Mutations in an antibody Fv against a YgjP-like metallopeptidase domain-containing protein

The target, a YgjP-like metallopeptidase domain-containing protein: MQVRPSTDEARCREILDAWYRDQIREALPALMAKWEPVVGVKAARVFVQRMKTKWGGCNPASRAIRLNTDLAKKPAECLEYIVVHEMTHLLEPTHNARFTALMDLFLPQWQHLRKLLNELPVRHEEWDY

The starting Fv, numbered sequentially along its heavy (H:) and light (L:) chains: VH: QVQLQESGPGLVKPSETLSLTCTVSGFSVSNKFIHWVRQAPGKGLEWLGVILSKRFQEYNTPFTSRLTISVDTSKNQFSLKLSSVTAADTAVYYCAREAKRYLDHWGQGTLVTVSS VL: EIVLTQSPDFQSVTPKEKVTITCRASQSVKKNLHWYQQKPDQSPKLLIKHASESASGIPSRFSGSGSGTDFTLTINSLEAEDAATYYCQQGYSNLFTFGQGTKLEIK

The predicted pose of the binder on its target:
Amino acid sequence: MQVRPSTDEARCREILDAWYRDQIREALPALMAKWEPVVGVKAARVFVQRMKTKWGGCNPASRAIRLNTDLAKKPAECLEYIVVHEMTHLLEPTHNARFTALMDLFLPQWQHLRKLLNELPVRHEEWDY
Amino acid sequence: QVQLQESGPGLVKPSETLSLTCTVSGFSVSNKFIHWVRQAPGKGLEWLGVILSKRFQEYNTPFTSRLTISVDTSKNQFSLKLSSVTAADTAVYYCAREAKRYLDHWGQGTLVTVSS
Amino acid sequence: EIVLTQSPDFQSVTPKEKVTITCRASQSVKKNLHWYQQKPDQSPKLLIKHASESASGIPSRFSGSGSGTDFTLTINSLEAEDAATYYCQQGYSNLFTFGQGTKLEIK
């Protein structure tokens, strides 16, 4: 027989998870309006979902961007960094020298933000971001 | 709206340095890849290199020792310098703007003749 | 270096005919293959981007197809103004390359 969380604990987690997702969704319109013109791209779709191994993702063929709900647990500049990072993959699908040059141009502090993202208390494996 | 215009001397002596300017308008020079392409008379297009601001340059392999591409953001200008020229460097030189790995706007080109 | 080989080098064609030009890459460039038209004494003009997407303002008689190493530019009903040299270009590598060109003339 497994011990389950109480109904009150499970409901609190659901409310908190929904709140985190809503925080990202509320921030997205402003971030997309700010950065699409700067990067020179237009995302076709943006998804906010829980992800186990990545902070975000980009499918360049479909122009879809994915954002991890765990970004809501990080400082707001980390969400901005991931948005810019995944938008830049619409121009350069791989982490090559052209990708790095674009990130340096768009978001000069991006390497600091990557380091900040990886040091914070929410444990994820370090990713190549 | 978007325009690129090449300029420079039409005649360069052998062993000297060819120097060209690309003046652009209708977009920011600091955030677009700009390419140089040349075409010898009666021949095909030859890619020379690319620049993004002062952060990234890449040159076609035969030109790595002779070619420099640079930018002056205050003048909205890109420059090409090709040293130690010979008659084989006689060509029409184009600058072009990259979009997503293709060249969507081209200058009108400028002919450079290498002759004594 | 990724070599692009066009075929034919030259073709003399009658107006209203269908024209097919091929571009073969020495290794896969996925869909990163683009087509340009260059009329005498003019700059190249973008026709087709990413193998099959028409550039802005290009007549519908121009179409592109292919993926990987084999690509085709088609002109469905040739017009006199289409007499030009056509080039393919790959952008898959940071070192861009062009095909050698295909010259079309009108009979």
């Amino acid at each position: 027989m497994q011990v389950r969380p109480s109904t009150d604990e499970a409901r609190c987690r659901e409310i908190l998870d929904a709140w985190y997702r809503d925080q990202i969704r509320e921030a997205l319109p402003a971030l997309m309006a700010k950065w699409e013109p700067v990067v020179g791209v237009k995302a076709a779709r943006v998804f906010v979902q829980r992800m186990k191994t990545k902070w975000g993702g980009c499918n360049p063929a479909s122009r879809a961007i994915r954002l991890n709900t765990d970004l809501a647990k990080k400082p707001a500049e980390c969400l901005e960094y991931i948005v810019v990072h995944e938008m830049t993959h619409l121009l350069e699908p791989t982490h090559n020298a052209r990708f790095t040059a674009l990130m340096d141009l768009f978001l000069p502090q991006w390497q600091h933000l990557r380091k900040l993202l990886n040091e914070l208390p929410v444990r994820h494996e370090e990713w190549d971001y | 709206q978007v325009q690129l215009q090449e300029s420079g001397p039409g005649l360069v002596k052998p062993s000297e340095t060819l120097s060209l300017t690309c003046t652009v308008s209708g977009f920011s020079v600091s955030n677009k890849f700009i390419h140089w392409v040349r075409q010898a008379p009666g021949k095909g297009l030859e890619w020379l290199g690319v620049i993004l601001s002062k952060r990234f340059q890449e040159y076609n392999t035969p030109f790595t020792s002779r070619l420099t591409i640079s930018v002056d953001t205050s003048k909205n200008q890109f420059s090409l310098k090709l040293s130690s020229v010979t008659a084989a460097d006689t060509a029409v030189y184009y600058c072009a703007r990259e979009a997503k790995r293709y060249l969507d706007h081209w200058g009108q080109g400028t002919l450079v003749t290498v002759s004594s | 270096e990724i070599v692009l080989t066009q075929s034919p080098d030259f073709q003399s064609v009658t107006p209203k005919e269908k024209v097919t030009i091929t571009c073969r890459a020495s290794q896969s460039v996925k869909k990163n293959l683009h087509w340009y038209q260059q009329k005498p004494d003019q700059s190249p003009k973008l026709l087709i981007k990413h193998a099959s997407e028409s550039a802005s303002g290009i007549p519908s008689r121009f179409s592109g197809s292919g993926s990987g190493t084999d690509f085709t530019l088609t002109i469905n009903s040739l017009e006199a103004e289409d007499a030009a040299t056509y080039y393919c270009q790959q952008g898959y590598s940071n070192l861009f390359t062009f095909g050698q060109g295909t010259k079309l003339e009108i009979k």

All structures and binding effects were predicted by computer, and none was measured.

Design 1. Together, H:p.Arg55Lys and H:p.Phe56Asp were predicted to weaken binding greatly. In the starting Fv, which remained the parent sequence, H:Arg55 of CDR-H2 lay against target Asp104 and Leu105, while H:Phe56 covered Ala97, Arg98 and Ala101 on a target helix. The variant could not be placed reliably. Aspartate is a poor cover for alanine methyl groups, but the pairing left each mutation's share unknown.

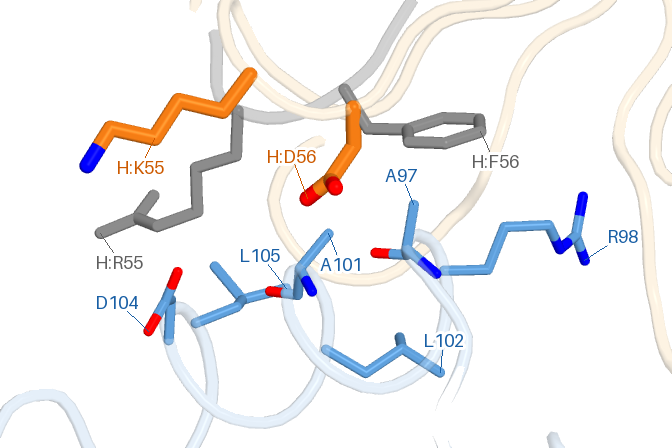
H:p.Arg55Lys and H:p.Phe56Asp overlaid on the parent pose near target Ala97, Ala101, Asp104 and Leu105, with old side chains gray, new ones orange and target residues blue. Here and below, any dashes link polar atoms that lie close in one sampled model; only those that persist from model to model count as bonds in the text.

Design 2. H:p.Phe56Leu came out far behind in the prediction and was dropped. No trustworthy pose emerged. Because leucine is also hydrophobic, the result suggested that target Ala97, Arg98 and Ala101 were better served by a broad, flat ring.

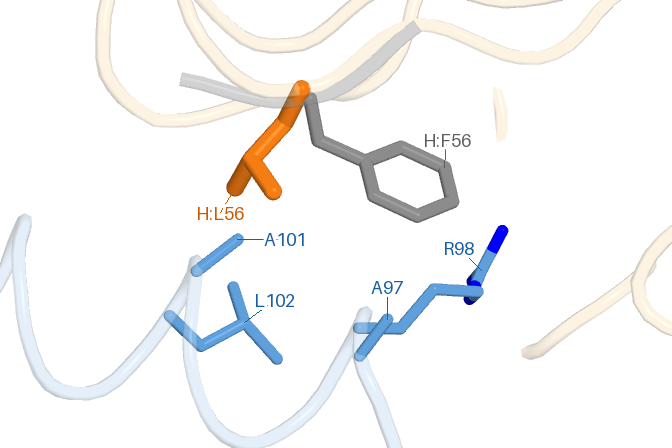
H:p.Phe56Leu overlaid on the parent pose beside target Ala97, Arg98 and Ala101.

Design 3. The calculation strongly disfavored H:p.Phe56Pro, and the parent sequence stood. The binding geometry was uncertain, but proline probably could not reach across the patch that phenylalanine had covered, and it may also have distorted the loop.

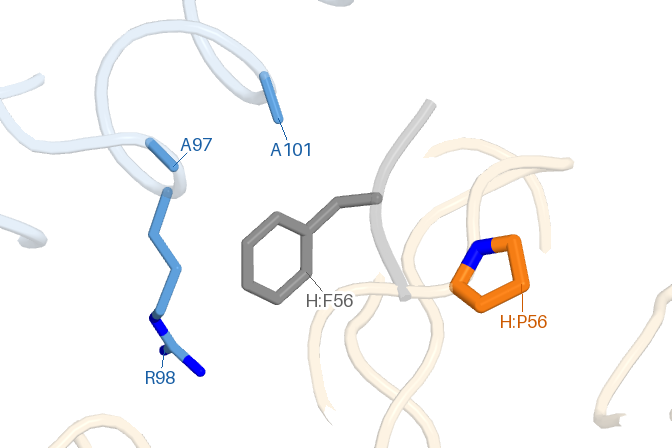
H:p.Phe56Pro superimposed on the parent pose near target Ala97, Arg98 and Ala101.

Design 4. Combining H:p.Phe33Gly with H:p.Leu52Val sharply weakened predicted binding, so neither was kept. H:Phe33 in CDR-H1 had rested on target Arg98 and Leu102, and H:Leu52 in CDR-H2 on target Ala101, Leu102 and Leu105. Shrinking both plausibly hollowed out the hydrophobic interface, although there was no dependable model to show it.

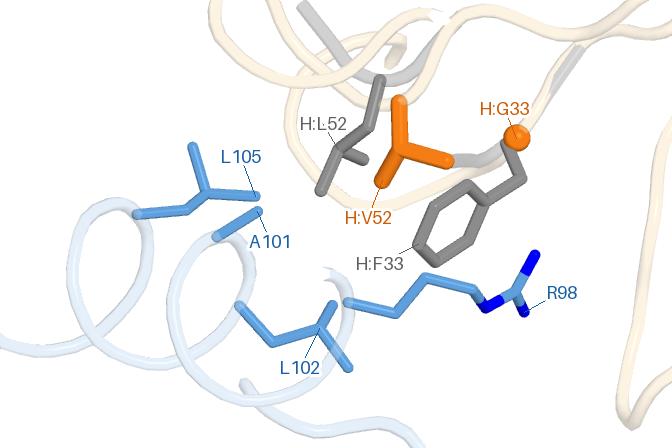
H:p.Phe33Gly and H:p.Leu52Val overlaid on the parent pose around target Arg98, Ala101, Leu102 and Leu105.

Design 5. H:p.Glu98Gln was heavily disfavored by the calculation and set aside. This CDR-H3 glutamate had formed a salt bridge with target Arg98 while lying near the negative target Glu92. Glutamine, similar in size but neutral, gave no convincing pose, suggesting that the attraction had outweighed the repulsion.

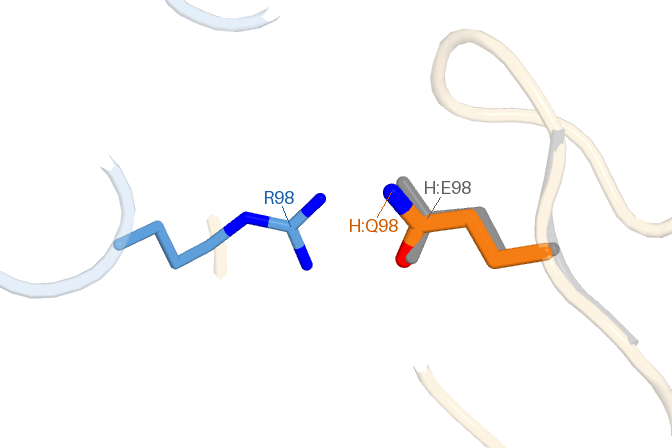
H:p.Glu98Gln superimposed on the parent pose next to target Arg98.

Design 6. With H:p.Phe33Tyr and H:p.Leu52Phe, the Fv fell far behind in the prediction, and both were discarded. Its placement on the target was unresolved. Both original residues had touched target Leu102, where an added hydroxyl or a bulkier ring might not have fitted; either mutation could have been responsible.

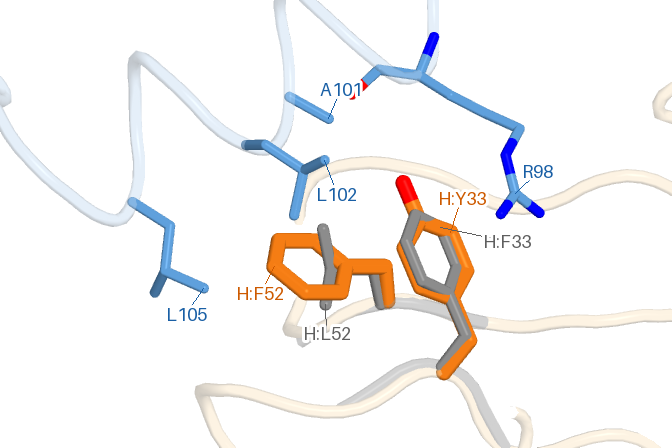
H:p.Phe33Tyr and H:p.Leu52Phe overlaid on the parent pose near target Arg98, Ala101, Leu102 and Leu105.

Design 7. H:p.Ser30Phe was predicted to strengthen binding and entered the parent sequence. The CDR-H1 serine had only grazed target Leu105, whereas phenylalanine lay against both Leu105 and Phe106, probably burying more of that nonpolar helix surface. Neighboring H:Asn31 also gained a hydrogen bond to the backbone of target Val39.

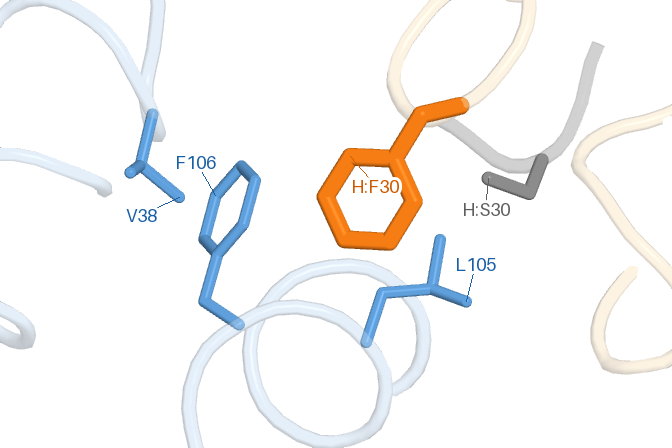
H:p.Ser30Phe with target Val38, Leu105 and Phe106.

Design 8. The calculation favored H:p.Ile34Leu together with H:p.Ala99Phe, and both were carried forward. CDR-H1 position 34 made no lasting target contact before or after. In CDR-H3, the new ring reached target Leu91, where alanine had had no steady partner, and elsewhere H:Arg55 gained target Ala101. Meanwhile H:Phe30 lost target Phe106, H:Asn31 its bond to target Val39, and L:Asn94 its packing against target Arg98. Covering the leucine plausibly outweighed these losses, but neither mutation was tested alone.

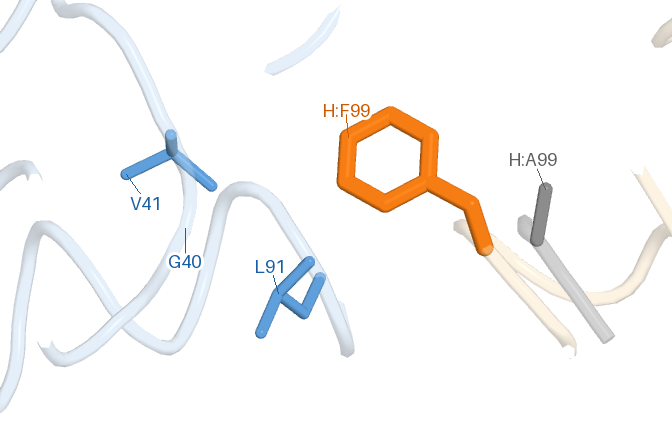
H:p.Ala99Phe with target Gly40, Val41 and Leu91.

Design 9. On its own, H:p.Leu52Val came out behind in the prediction, so leucine stayed. The shorter valine merely brushed target Ala101, Leu102 and Leu105, which leucine had pressed against. H:Arg55 also lost target Ala101, and H:Phe99 lost target Leu91. The return of the CDR-H1 contacts with target Phe106 and Val39 apparently did not make up for this looser fit.

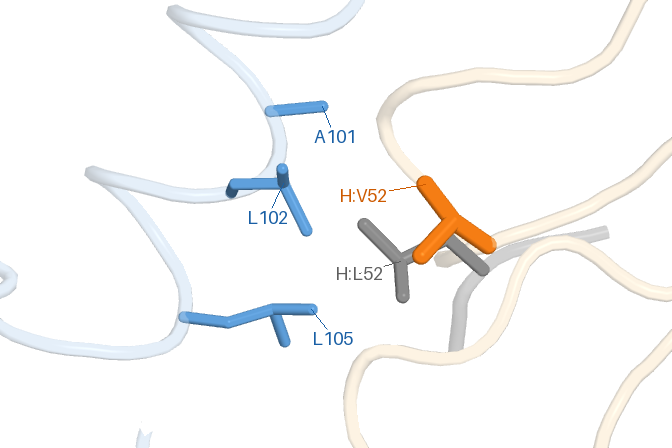
H:p.Leu52Val facing target Ala101, Leu102 and Leu105.

Design 10. H:p.Lys100Gln left predicted binding essentially unchanged and was not adopted. The CDR-H3 lysine had skimmed target Arg63, Leu90 and Leu91, while glutamine made a hydrogen bond to the backbone of target Leu90. That bond may only have repaid the cost of taking polar groups out of water.

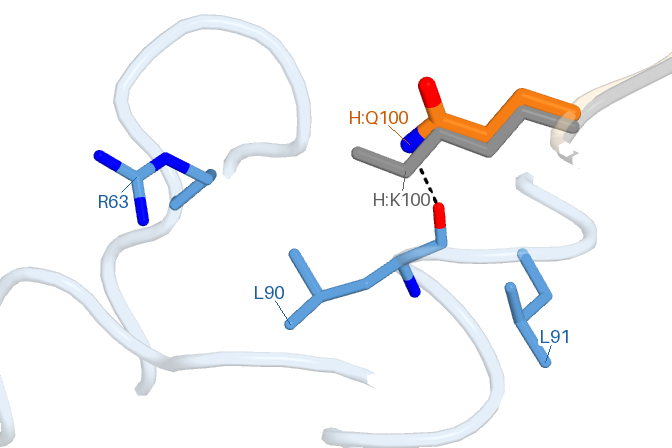
H:p.Lys100Gln beside target Arg63, Leu90 and Leu91.

Design 11. Predicted binding weakened severely with H:p.Phe33Gln, which was dropped. No reliable complex was obtained. A flexible, polar amide was presumably a poor replacement for the ring against target Arg98 and Leu102, and this single mutation indicated that position 33 mattered in itself.

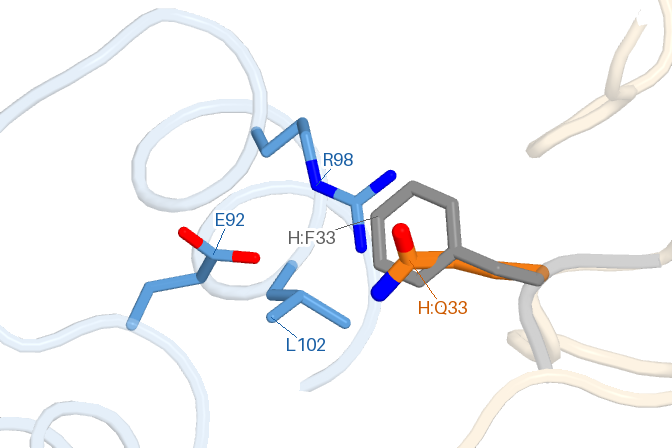
H:p.Phe33Gln overlaid on the parent pose near target Glu92, Arg98 and Leu102.

Design 12. L:p.Phe96Val came out about level in the prediction, leaving the parent sequence as it was. The CDR-L3 phenylalanine had made only glancing contact with target Arg98, and valine had no persistent partner. This ring seemed to contribute little to the interface.

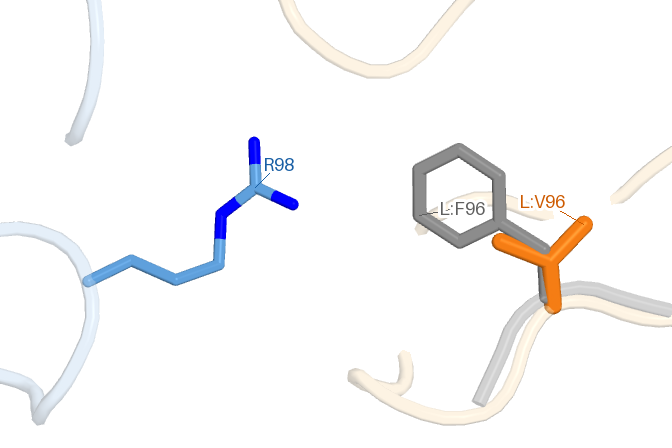
L:p.Phe96Val near target Arg98.

Design 13. The pair H:p.Asn31Gly and L:p.Asn94Asp came out ahead in the prediction and joined the parent sequence. H:Asn31 had by then been hydrogen-bonded to the backbone of target Val38; glycine instead lightly touched target Leu102, Leu105 and Phe106. In CDR-L3, aspartate turned a faint contact with target Arg98 into close packing and a salt bridge. H:Phe30 regained target Phe106, while H:Arg55 lost target Ala101 and Asp104. The added charge pairing, a more pliable CDR-H1, or both could explain the gain.

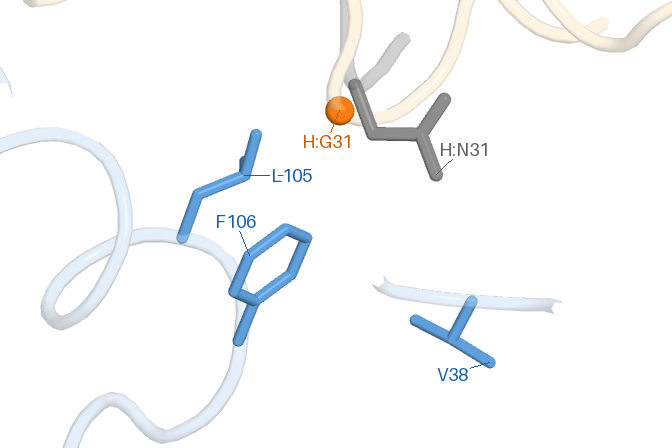
H:p.Asn31Gly with target Val38, Leu105 and Phe106.

Design 14. H:p.Arg101Ser was disfavored by the calculation and not retained. The CDR-H3 arginine had formed a salt bridge with target Glu92 and lain against target Arg98 despite their shared charge. Serine held neither contact, and L:Asp94 lost its packing and salt bridge with target Arg98 too. The long side chain may therefore have helped organize the surrounding charges.

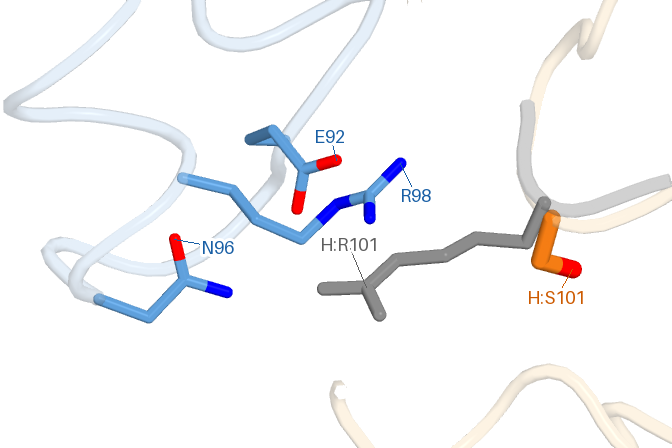
H:p.Arg101Ser with target Glu92, Asn96 and Arg98.

Design 15. Applied to the updated parent sequence, H:p.Glu98Gln was predicted to weaken binding greatly and was rejected. The salt bridge to target Arg98 became a hydrogen bond, and H:Arg101 stopped packing against that residue. Target Arg98 gained a salt bridge with H:Glu58 and a hydrogen bond with the L:Asp94 backbone, yet these apparently could not replace a negative charge at the original position.

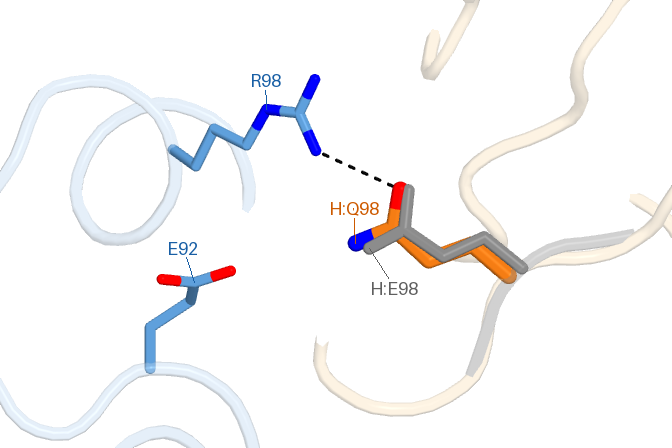
H:p.Glu98Gln beside target Glu92 and Arg98.

Design 16. In the same background, H:p.Phe56Pro came out far behind in the prediction, so phenylalanine remained. Proline kept none of the ring's contacts with target Ala97, Arg98 and Ala101. New packing between H:Ser53 and target Leu105 seemed scant compensation.

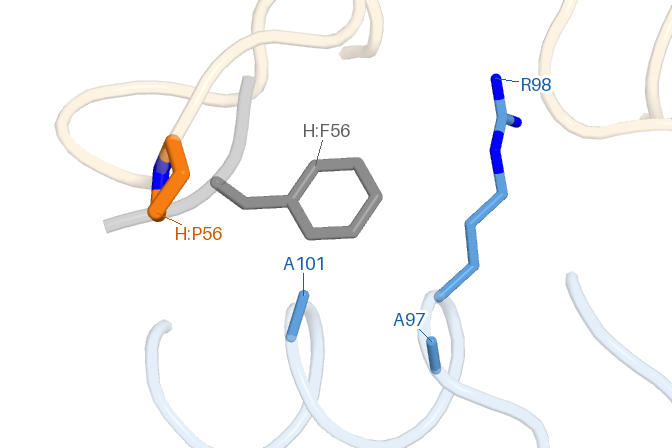
H:p.Phe56Pro with target Ala97, Arg98 and Ala101.

Design 13 was the best overall, far ahead of the starting Fv in the prediction. It carried H:p.Ser30Phe, H:p.Asn31Gly, H:p.Ile34Leu, H:p.Ala99Phe and L:p.Asn94Asp, and its interface was modelled with confidence.

Its sequence: VH: QVQLQESGPGLVKPSETLSLTCTVSGFSVFGKFLHWVRQAPGKGLEWLGVILSKRFQEYNTPFTSRLTISVDTSKNQFSLKLSSVTAADTAVYYCAREFKRYLDHWGQGTLVTVSS VL: EIVLTQSPDFQSVTPKEKVTITCRASQSVKKNLHWYQQKPDQSPKLLIKHASESASGIPSRFSGSGSGTDFTLTINSLEAEDAATYYCQQGYSDLFTFGQGTKLEIK

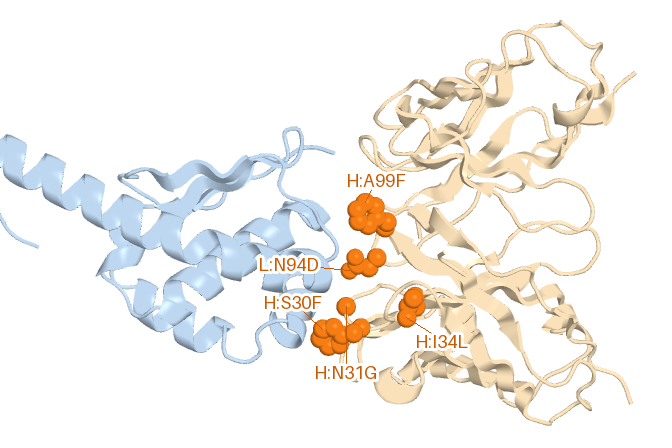
The whole final complex, with the target pale blue, the binder pale orange and side chains that differ from the start as orange spheres.

Against this target, the predictions favored large hydrophobic side chains along the helix spanning Ala97 to Phe106. H:Phe56 covered target Ala97, Arg98 and Ala101; H:Phe33 met target Arg98 and Leu102; H:Leu52 fitted against target Ala101, Leu102 and Leu105; and H:Phe30 extended the cover to target Phe106. H:Phe99 added a contact with target Leu91, though it was favored only as part of a pair.

The predictions also favored complementary charges: an acid at H:Glu98 for target Arg98, and a long basic side chain at H:Arg101 for target Glu92. A second acid facing target Arg98, L:Asp94, was favored in combination with H:Gly31. H:Lys100 and L:Phe96 each tolerated the one replacement tried. By these calculations, the changes to avoid were removing the ring of H:Phe33 or H:Phe56, shortening H:Leu52, enlarging H:Phe33 and H:Leu52 together, and giving up the charged side chain of H:Glu98 or H:Arg101.